User: The target is aspartate kinase from Candidatus Micrarchaeota, possibly a single domain of it.

Target sequence: MDLKLYKRPVSSLSITGERVRVTPEVIAKFSSALSAKMINIYCISMGEYSISFFVDDVDMAKARDALEEIVAKTASFGALSITRNLGIVTVTGMEFISKPGVIAKLAEVLASKNINIISISTSFDSAVFVLNWDDCKKAYDAIGRDFRL

Starting antibody Fv, numbered sequentially along each chain: VH: DVQLQESGPSLVKPSQTLSLTCSVTGDSKSNGIWSWIRKFPGNRLEYMGYVLSDGNTFYNPSLKSRISITRDTSKNQYYLDLNSVTTEDTATYYCANWFLAYWGQGTLVTVSA VL: DIVLTQSPATLSVTPGNSVSLSCRASQSVYNKLHWYQQKSHESPRLLIKAATELMSGIPSRFSGSGSGTDFTLSINSVETEDFGMYFCQQSLRANPTFGGGTKLEIK

Predicted starting complex, target first:
Amino acid sequence: MDLKLYKRPVSSLSITGERVRVTPEVIAKFSSALSAKMINIYCISMGEYSISFFVDDVDMAKARDALEEIVAKTASFGALSITRNLGIVTVTGMEFISKPGVIAKLAEVLASKNINIISISTSFDSAVFVLNWDDCKKAYDAIGRDFRL
Amino acid sequence: DVQLQESGPSLVKPSQTLSLTCSVTGDSKSNGIWSWIRKFPGNRLEYMGYVLSDGNTFYNPSLKSRISITRDTSKNQYYLDLNSVTTEDTATYYCANWFLAYWGQGTLVTVSA
Amino acid sequence: DIVLTQSPATLSVTPGNSVSLSCRASQSVYNKLHWYQQKSHESPRLLIKAATELMSGIPSRFSGSGSGTDFTLSINSVETEDFGMYFCQQSLRANPTFGGGTKLEIK
């Protein structure tokens, strides 16, 4: 398996409210606003009443302003929440395709080190973990040394 | 219409946990966001936090190590636990919906030895 | 946190006169600023949402104006039932902070 630690801290920007229904139109509207500011989105996390965008920490202020402009035009009382100093650890390998339970074992390794998982995103052959920045080196080392199938 | 009612003890000793219940009744079928707010002597309001219907929470950073907000959707009840209280936690406690359009009547909690 | 500063702290008025209450935010909250009334021994009551939108059942003598950082609640021809505390609150950012309040009292 291949293991990567993204070099820079990231921020999450979350919009929460009873009227914030996650639809393709909502995703497109917020994503387009961030794209117009040349801001890369590394992950989107969605709940029934919330949507979160993960961007470089250095882009947080621009991202905040772009998203706030959209929230200000919305009739609902949506609130923007910002969490800084996060990091991204990506695990890639064919094991994700060929073996069930790879994510569970990765999570067990992180739990054994008391590392809180902010978000997980998966694809066919990879998992992207969003963690507190200060935990990312420990997570990288723990997965590299202790993970066993 | 939606009605909210706070319940719990009116007197709590320092270092103990303050535990309150918000009961929600009425026509609303909202699985929305429910908040706790407190008013100190001297009329200062402080937003304490909220819980989403899916269990996700936000806590005021000044309280984050001491506060817990939880829910029981089957009873339509929402709970506030505030640990390690001091006399500075004496306040009237309110539950409200996220938009603060519906408030409970408030319950005065005194923290005293 | 976004700090909301309300002024004046106390406003004395003779019924029938008009008043304006100020709320200033430490940074732009766009229109995500709301006004509440709290009378003695009552719960807060939402008067104005989104700076200008009068809530159903609120008398038309109440109005809100402003955007960004400077907001005003106006009461035309104050009635005796209007005395009490008035708070602004922002909902642009979590922790949705309140202002310190303005006490409206009889002169």

Model: The structures and binding effects described here are computed, and experiments would be needed to confirm them.

User: What does VL L92E in CDR-L3 do?

Model: Predicted affinity falls. VL L92 rests against target E68 and forms a backbone hydrogen bond with target L80. The glutamate candidate cannot be placed reliably, but a negative charge beside E68 would plausibly be repelled.

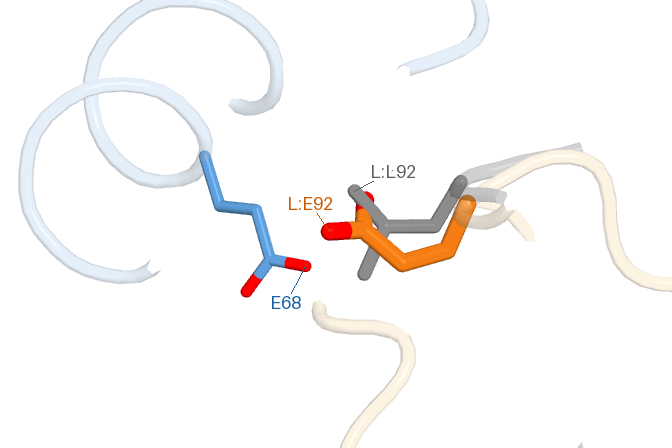
VL L92E, laid onto the parent's pose near target E68, with the old side chain gray, the new one orange and target residues blue. Here and below, any dashes link polar atoms that lie close in one sampled model; some don't hold up in repeat predictions, and the text doesn't count them.

User: And VH F99I in CDR-H3?

Model: Predicted affinity barely moves, so the parent sequence stays. Isoleucine gives up the ring's contacts with target E18 and F77, and VL H34 and K49 also lose F77. VH W98 picks up E18, which may compensate.

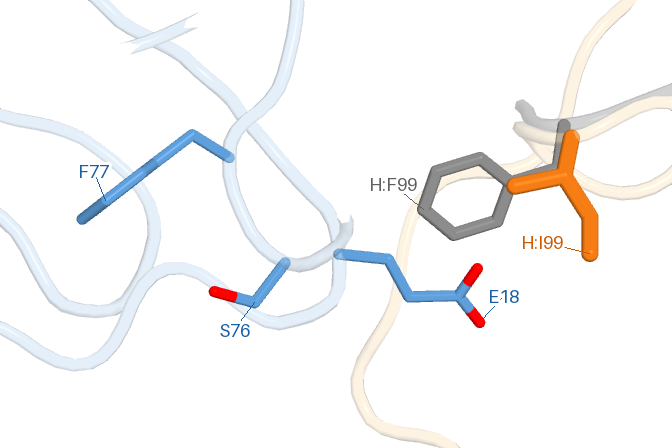
VH F99I with target E18, S76 and F77.

User: What about VH L52V in CDR-H2 with VL R93A in CDR-L3?

Model: This candidate is predicted to bind more weakly, and its placement is uncertain. VH L52 lies against target T16, while VL R93 forms a salt bridge with target E68. Both replacements are shorter and may fall short of these partners, though either edit could be responsible.

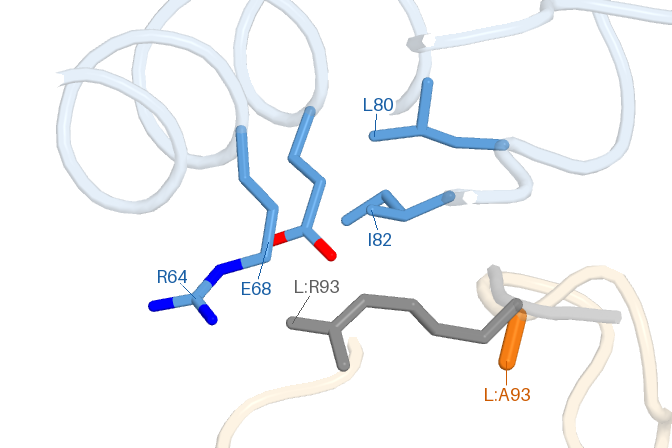
VL R93A with target R64, E68, L80 and I82.

User: How do VL Y30A in CDR-L1 and VL A50R in CDR-L2 fare?

Model: Together they are expected to reduce affinity. VL Y30 covers target helix residues E68, E69 and A72, and VL A50 grazes target F77. No dependable pose emerges, so losing the ring and crowding in an arginine are both only possible causes.

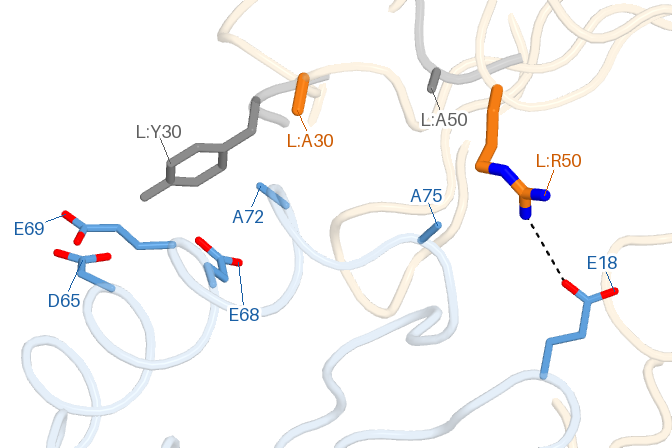
VL Y30A and A50R with target E18, D65, E68, E69, A72 and A75.

User: What happens with VH G32P in CDR-H1?

Model: Predicted affinity holds about level. Glycine only brushes target E18, whereas proline sits against both E18 and Y49. The ring fits, but the extra contact brings no clear benefit and the edit is not kept.

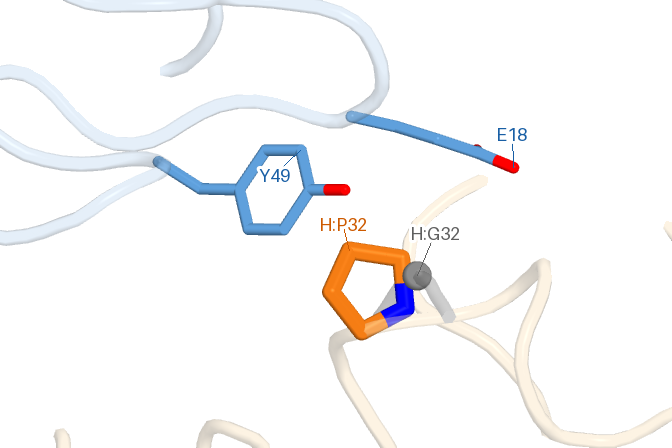
VH G32P with target E18 and Y49.

User: And VH L52Q in CDR-H2 with VH F99G in CDR-H3?

Model: Predicted affinity rises, and this candidate becomes the parent sequence. Glutamine lies against target Y49 rather than T16, and glycine gives up target E18 and F77. Meanwhile VH I33 gains target Y49, and VH W98 gains target T16 and G17. Removing the phenylalanine may let the tryptophan settle closer, but the two edits cannot be credited separately.

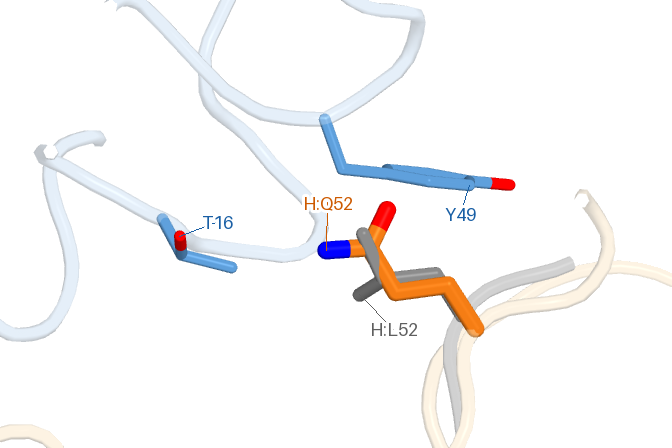
VH L52Q with target T16 and Y49.

User: What of VH Y50N in CDR-H2 with VL R93K in CDR-L3?

Model: Predicted affinity falls sharply, with no trustworthy pose. VH Y50 skims target T16, and VL R93 contacts target R64 and L80 while pairing with E68. Lysine keeps the charge but not the broad, flat tip, and asparagine removes a ring that might support neighbouring loops. Either could matter.

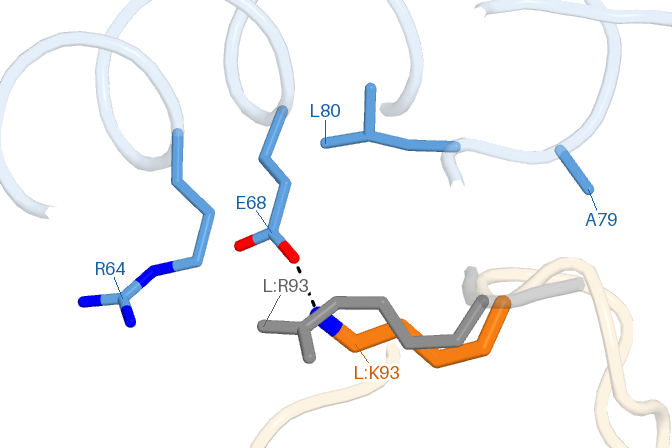
VL R93K with target R64, E68, A79 and L80.

User: What does VL A94P in CDR-L3 do?

Model: It is expected to reduce affinity greatly. VL A94 touches target S81 and makes a backbone hydrogen bond with target L80. The new pose is unresolved, but proline lacks an amide hydrogen and restricts the backbone, so it probably disrupts pairing with that strand.

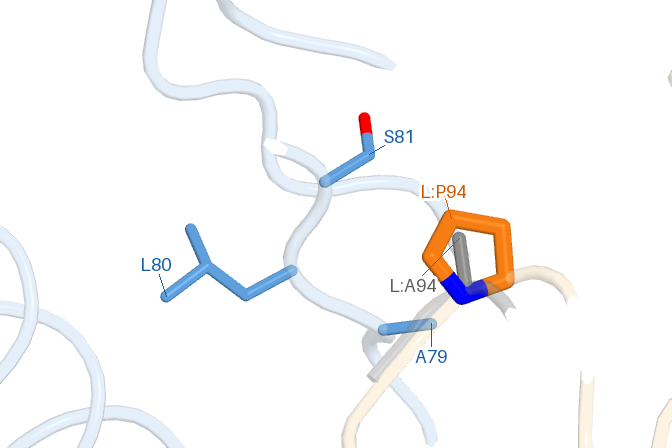
VL A94P with target A79, L80 and S81.

User: How about VH S53R in CDR-H2?

Model: The candidate is predicted to bind about as tightly as the parent sequence, which stays. Serine hardly reaches target E48 and Y49, while arginine forms a salt bridge with E48 and a hydrogen bond to Y49. The cost of shedding water may cancel the gain, and VL Y30 also loses target E69.

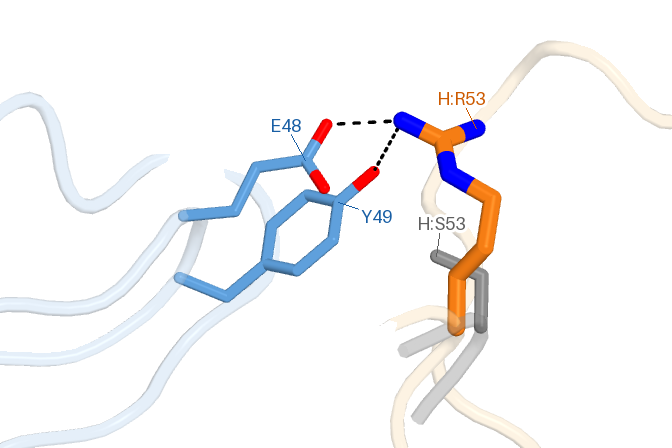
VH S53R with target E48 and Y49.

User: And VH Y50V in CDR-H2 with VL K32Y in CDR-L1?

Model: Much weaker binding is predicted, and the complex cannot be modelled with confidence. VL K32 lies against target V71, where a bulky ring may not fit. The VH tyrosine near target T16 is also lost, so the cause remains open.

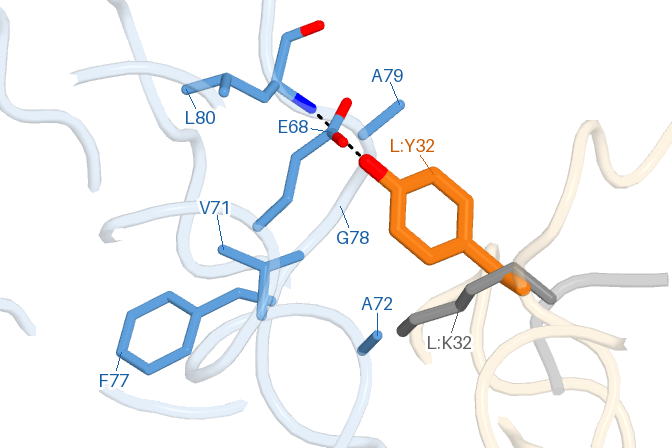
VL K32Y with target E68, V71, A72, F77, G78, A79 and L80.

User: What about VH D54E in CDR-H2?

Model: Predicted affinity is essentially unchanged, and the edit is not kept. The longer side chain hydrogen-bonds to the backbone of target E48 but still holds a negative charge near that acid. VH I33 also loses a contact with target E18.

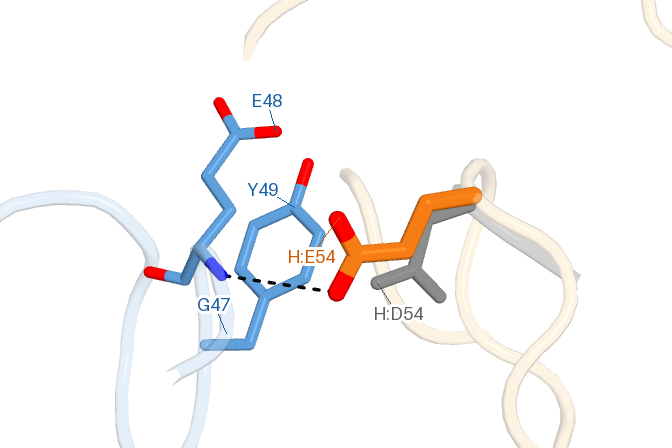
VH D54E with target G47, E48 and Y49.

User: How do VH G32N in CDR-H1 and VH D54S in CDR-H2 fare?

Model: They leave predicted affinity much the same, so the parent sequence stands. Asparagine turns glancing contacts into hydrogen bonds with target E18 and Y49. Serine removes the like charge near target E48 and makes no lasting contact. Both look helpful, so the contacts do not explain the outcome.

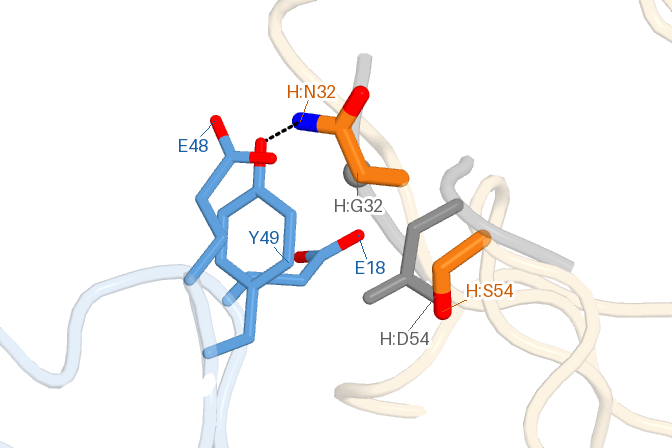
VH G32N and D54S with target E18, E48 and Y49.

User: And VH N31K in CDR-H1 with VL R93Y in CDR-L3?

Model: This candidate is predicted to bind more tightly and becomes the parent sequence. VH position 31 only grazes target Y49 either way. The VL tyrosine trades the salt bridge with target E68 for a hydrogen bond, lies against E68 and L80, and removes a positive charge near target R64. That could outweigh lost contacts with target E69 and S81, although the lysine may also contribute.

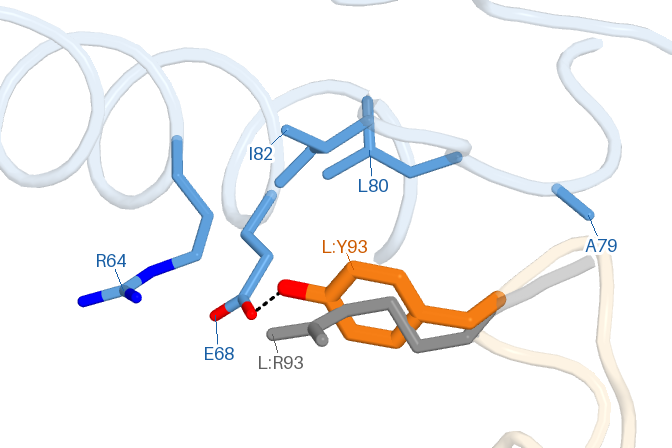
VL R93Y with target R64, E68, A79, L80 and I82.

User: What about VL Y30K in CDR-L1 with VL L92F in CDR-L3?

Model: Predicted affinity falls steeply. Lysine still touches target A72, and phenylalanine keeps the leucine's contacts while adding target V71 and A72. However, VL Y93 loses target L80, and VH I33 loses its backbone hydrogen bond to target E18. The new ring may shift the antibody, or lysine may be a poor substitute for tyrosine.

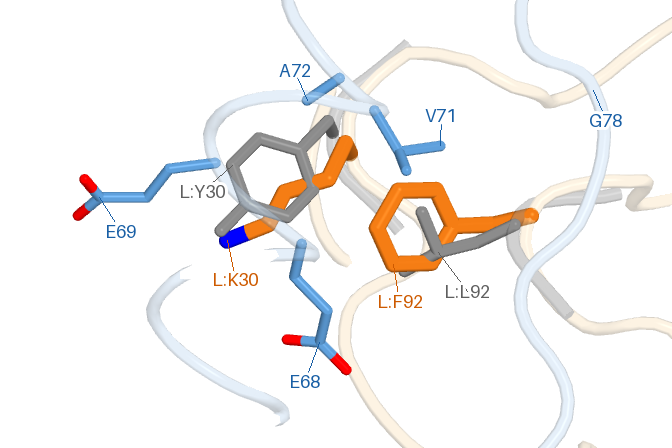
VL L92F and Y30K with target E68, E69, V71, A72 and G78.

User: And VL Y30S with VL L92H, at the same positions?

Model: The pair is expected to reduce affinity markedly, and no reliable pose is found. Serine may be too small to cover target A72, and histidine puts a polar ring where leucine meets target E68. Their effects cannot be separated.

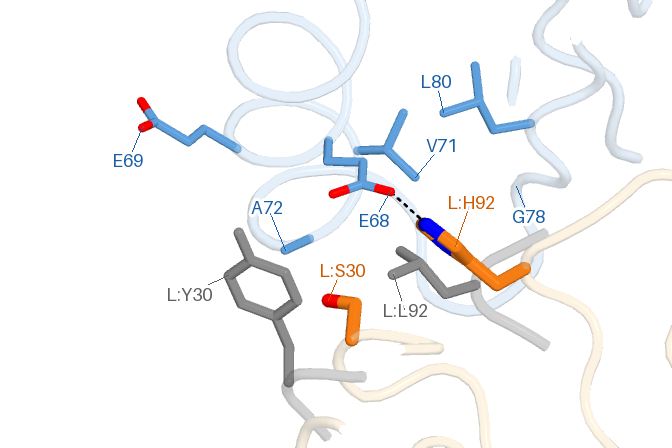
VL L92H and Y30S with target E68, E69, V71, A72, G78 and L80.

User: What does VL P96S in CDR-L3 do?

Model: It is expected to enhance affinity and is carried forward. Neither residue makes lasting contact with the target, but VH W98 gains target G78. The effect is presumably indirect, perhaps through a more flexible loop.

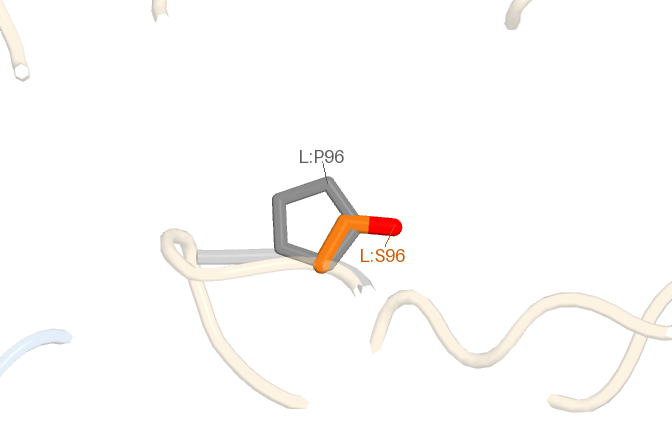
VL P96S, with no target residue close enough to be drawn.

User: Which design is best overall?

Model: The one carrying VH N31K, L52Q and F99G with VL R93Y and P96S. It is predicted to bind much more tightly than the starting antibody, with moderate confidence in its interface.

Final sequence: VH: DVQLQESGPSLVKPSQTLSLTCSVTGDSKSKGIWSWIRKFPGNRLEYMGYVQSDGNTFYNPSLKSRISITRDTSKNQYYLDLNSVTTEDTATYYCANWGLAYWGQGTLVTVSA VL: DIVLTQSPATLSVTPGNSVSLSCRASQSVYNKLHWYQQKSHESPRLLIKAATELMSGIPSRFSGSGSGTDFTLSINSVETEDFGMYFCQQSLYANSTFGGGTKLEIK

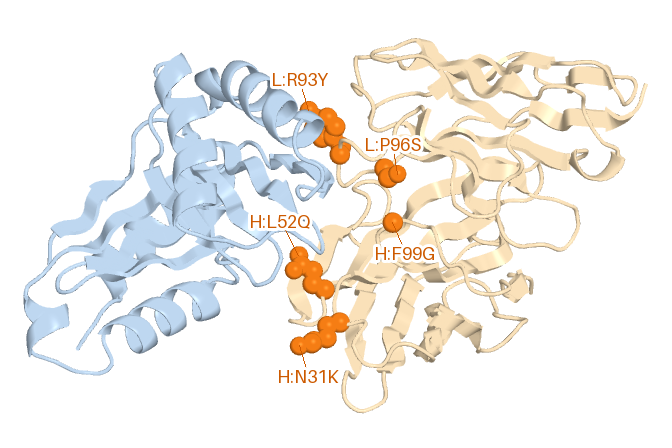
The final complex, with the target pale blue, the binder pale orange and side chains that differ from the start as orange spheres.

User: What does this target want from a binder?

Model: The predictions favor backbone pairing of VL L92 and A94 with target L80, with leucine at 92 and no proline at 94. Along the target helix, they favor tyrosines at VL 30 and 93 around E68, and slender VL K32 beside V71, though these preferences come from paired edits.

VH W98 supplies a broad aromatic surface for target T16 to E18, G78 and A79. It is favored alongside glycine at VH 99 and serine at VL 96. VH I33 and Q52 cover target Y49, and VH Y50 meets target T16.

Avoid an acid at VL 92, and be wary of rings at VL 32 or 92 and of shrinking VL Y30 or VH Y50. Extra polar bonds from VH 32, 53 or 54 to the target's E18, E48 and Y49 bring no clear predicted gain.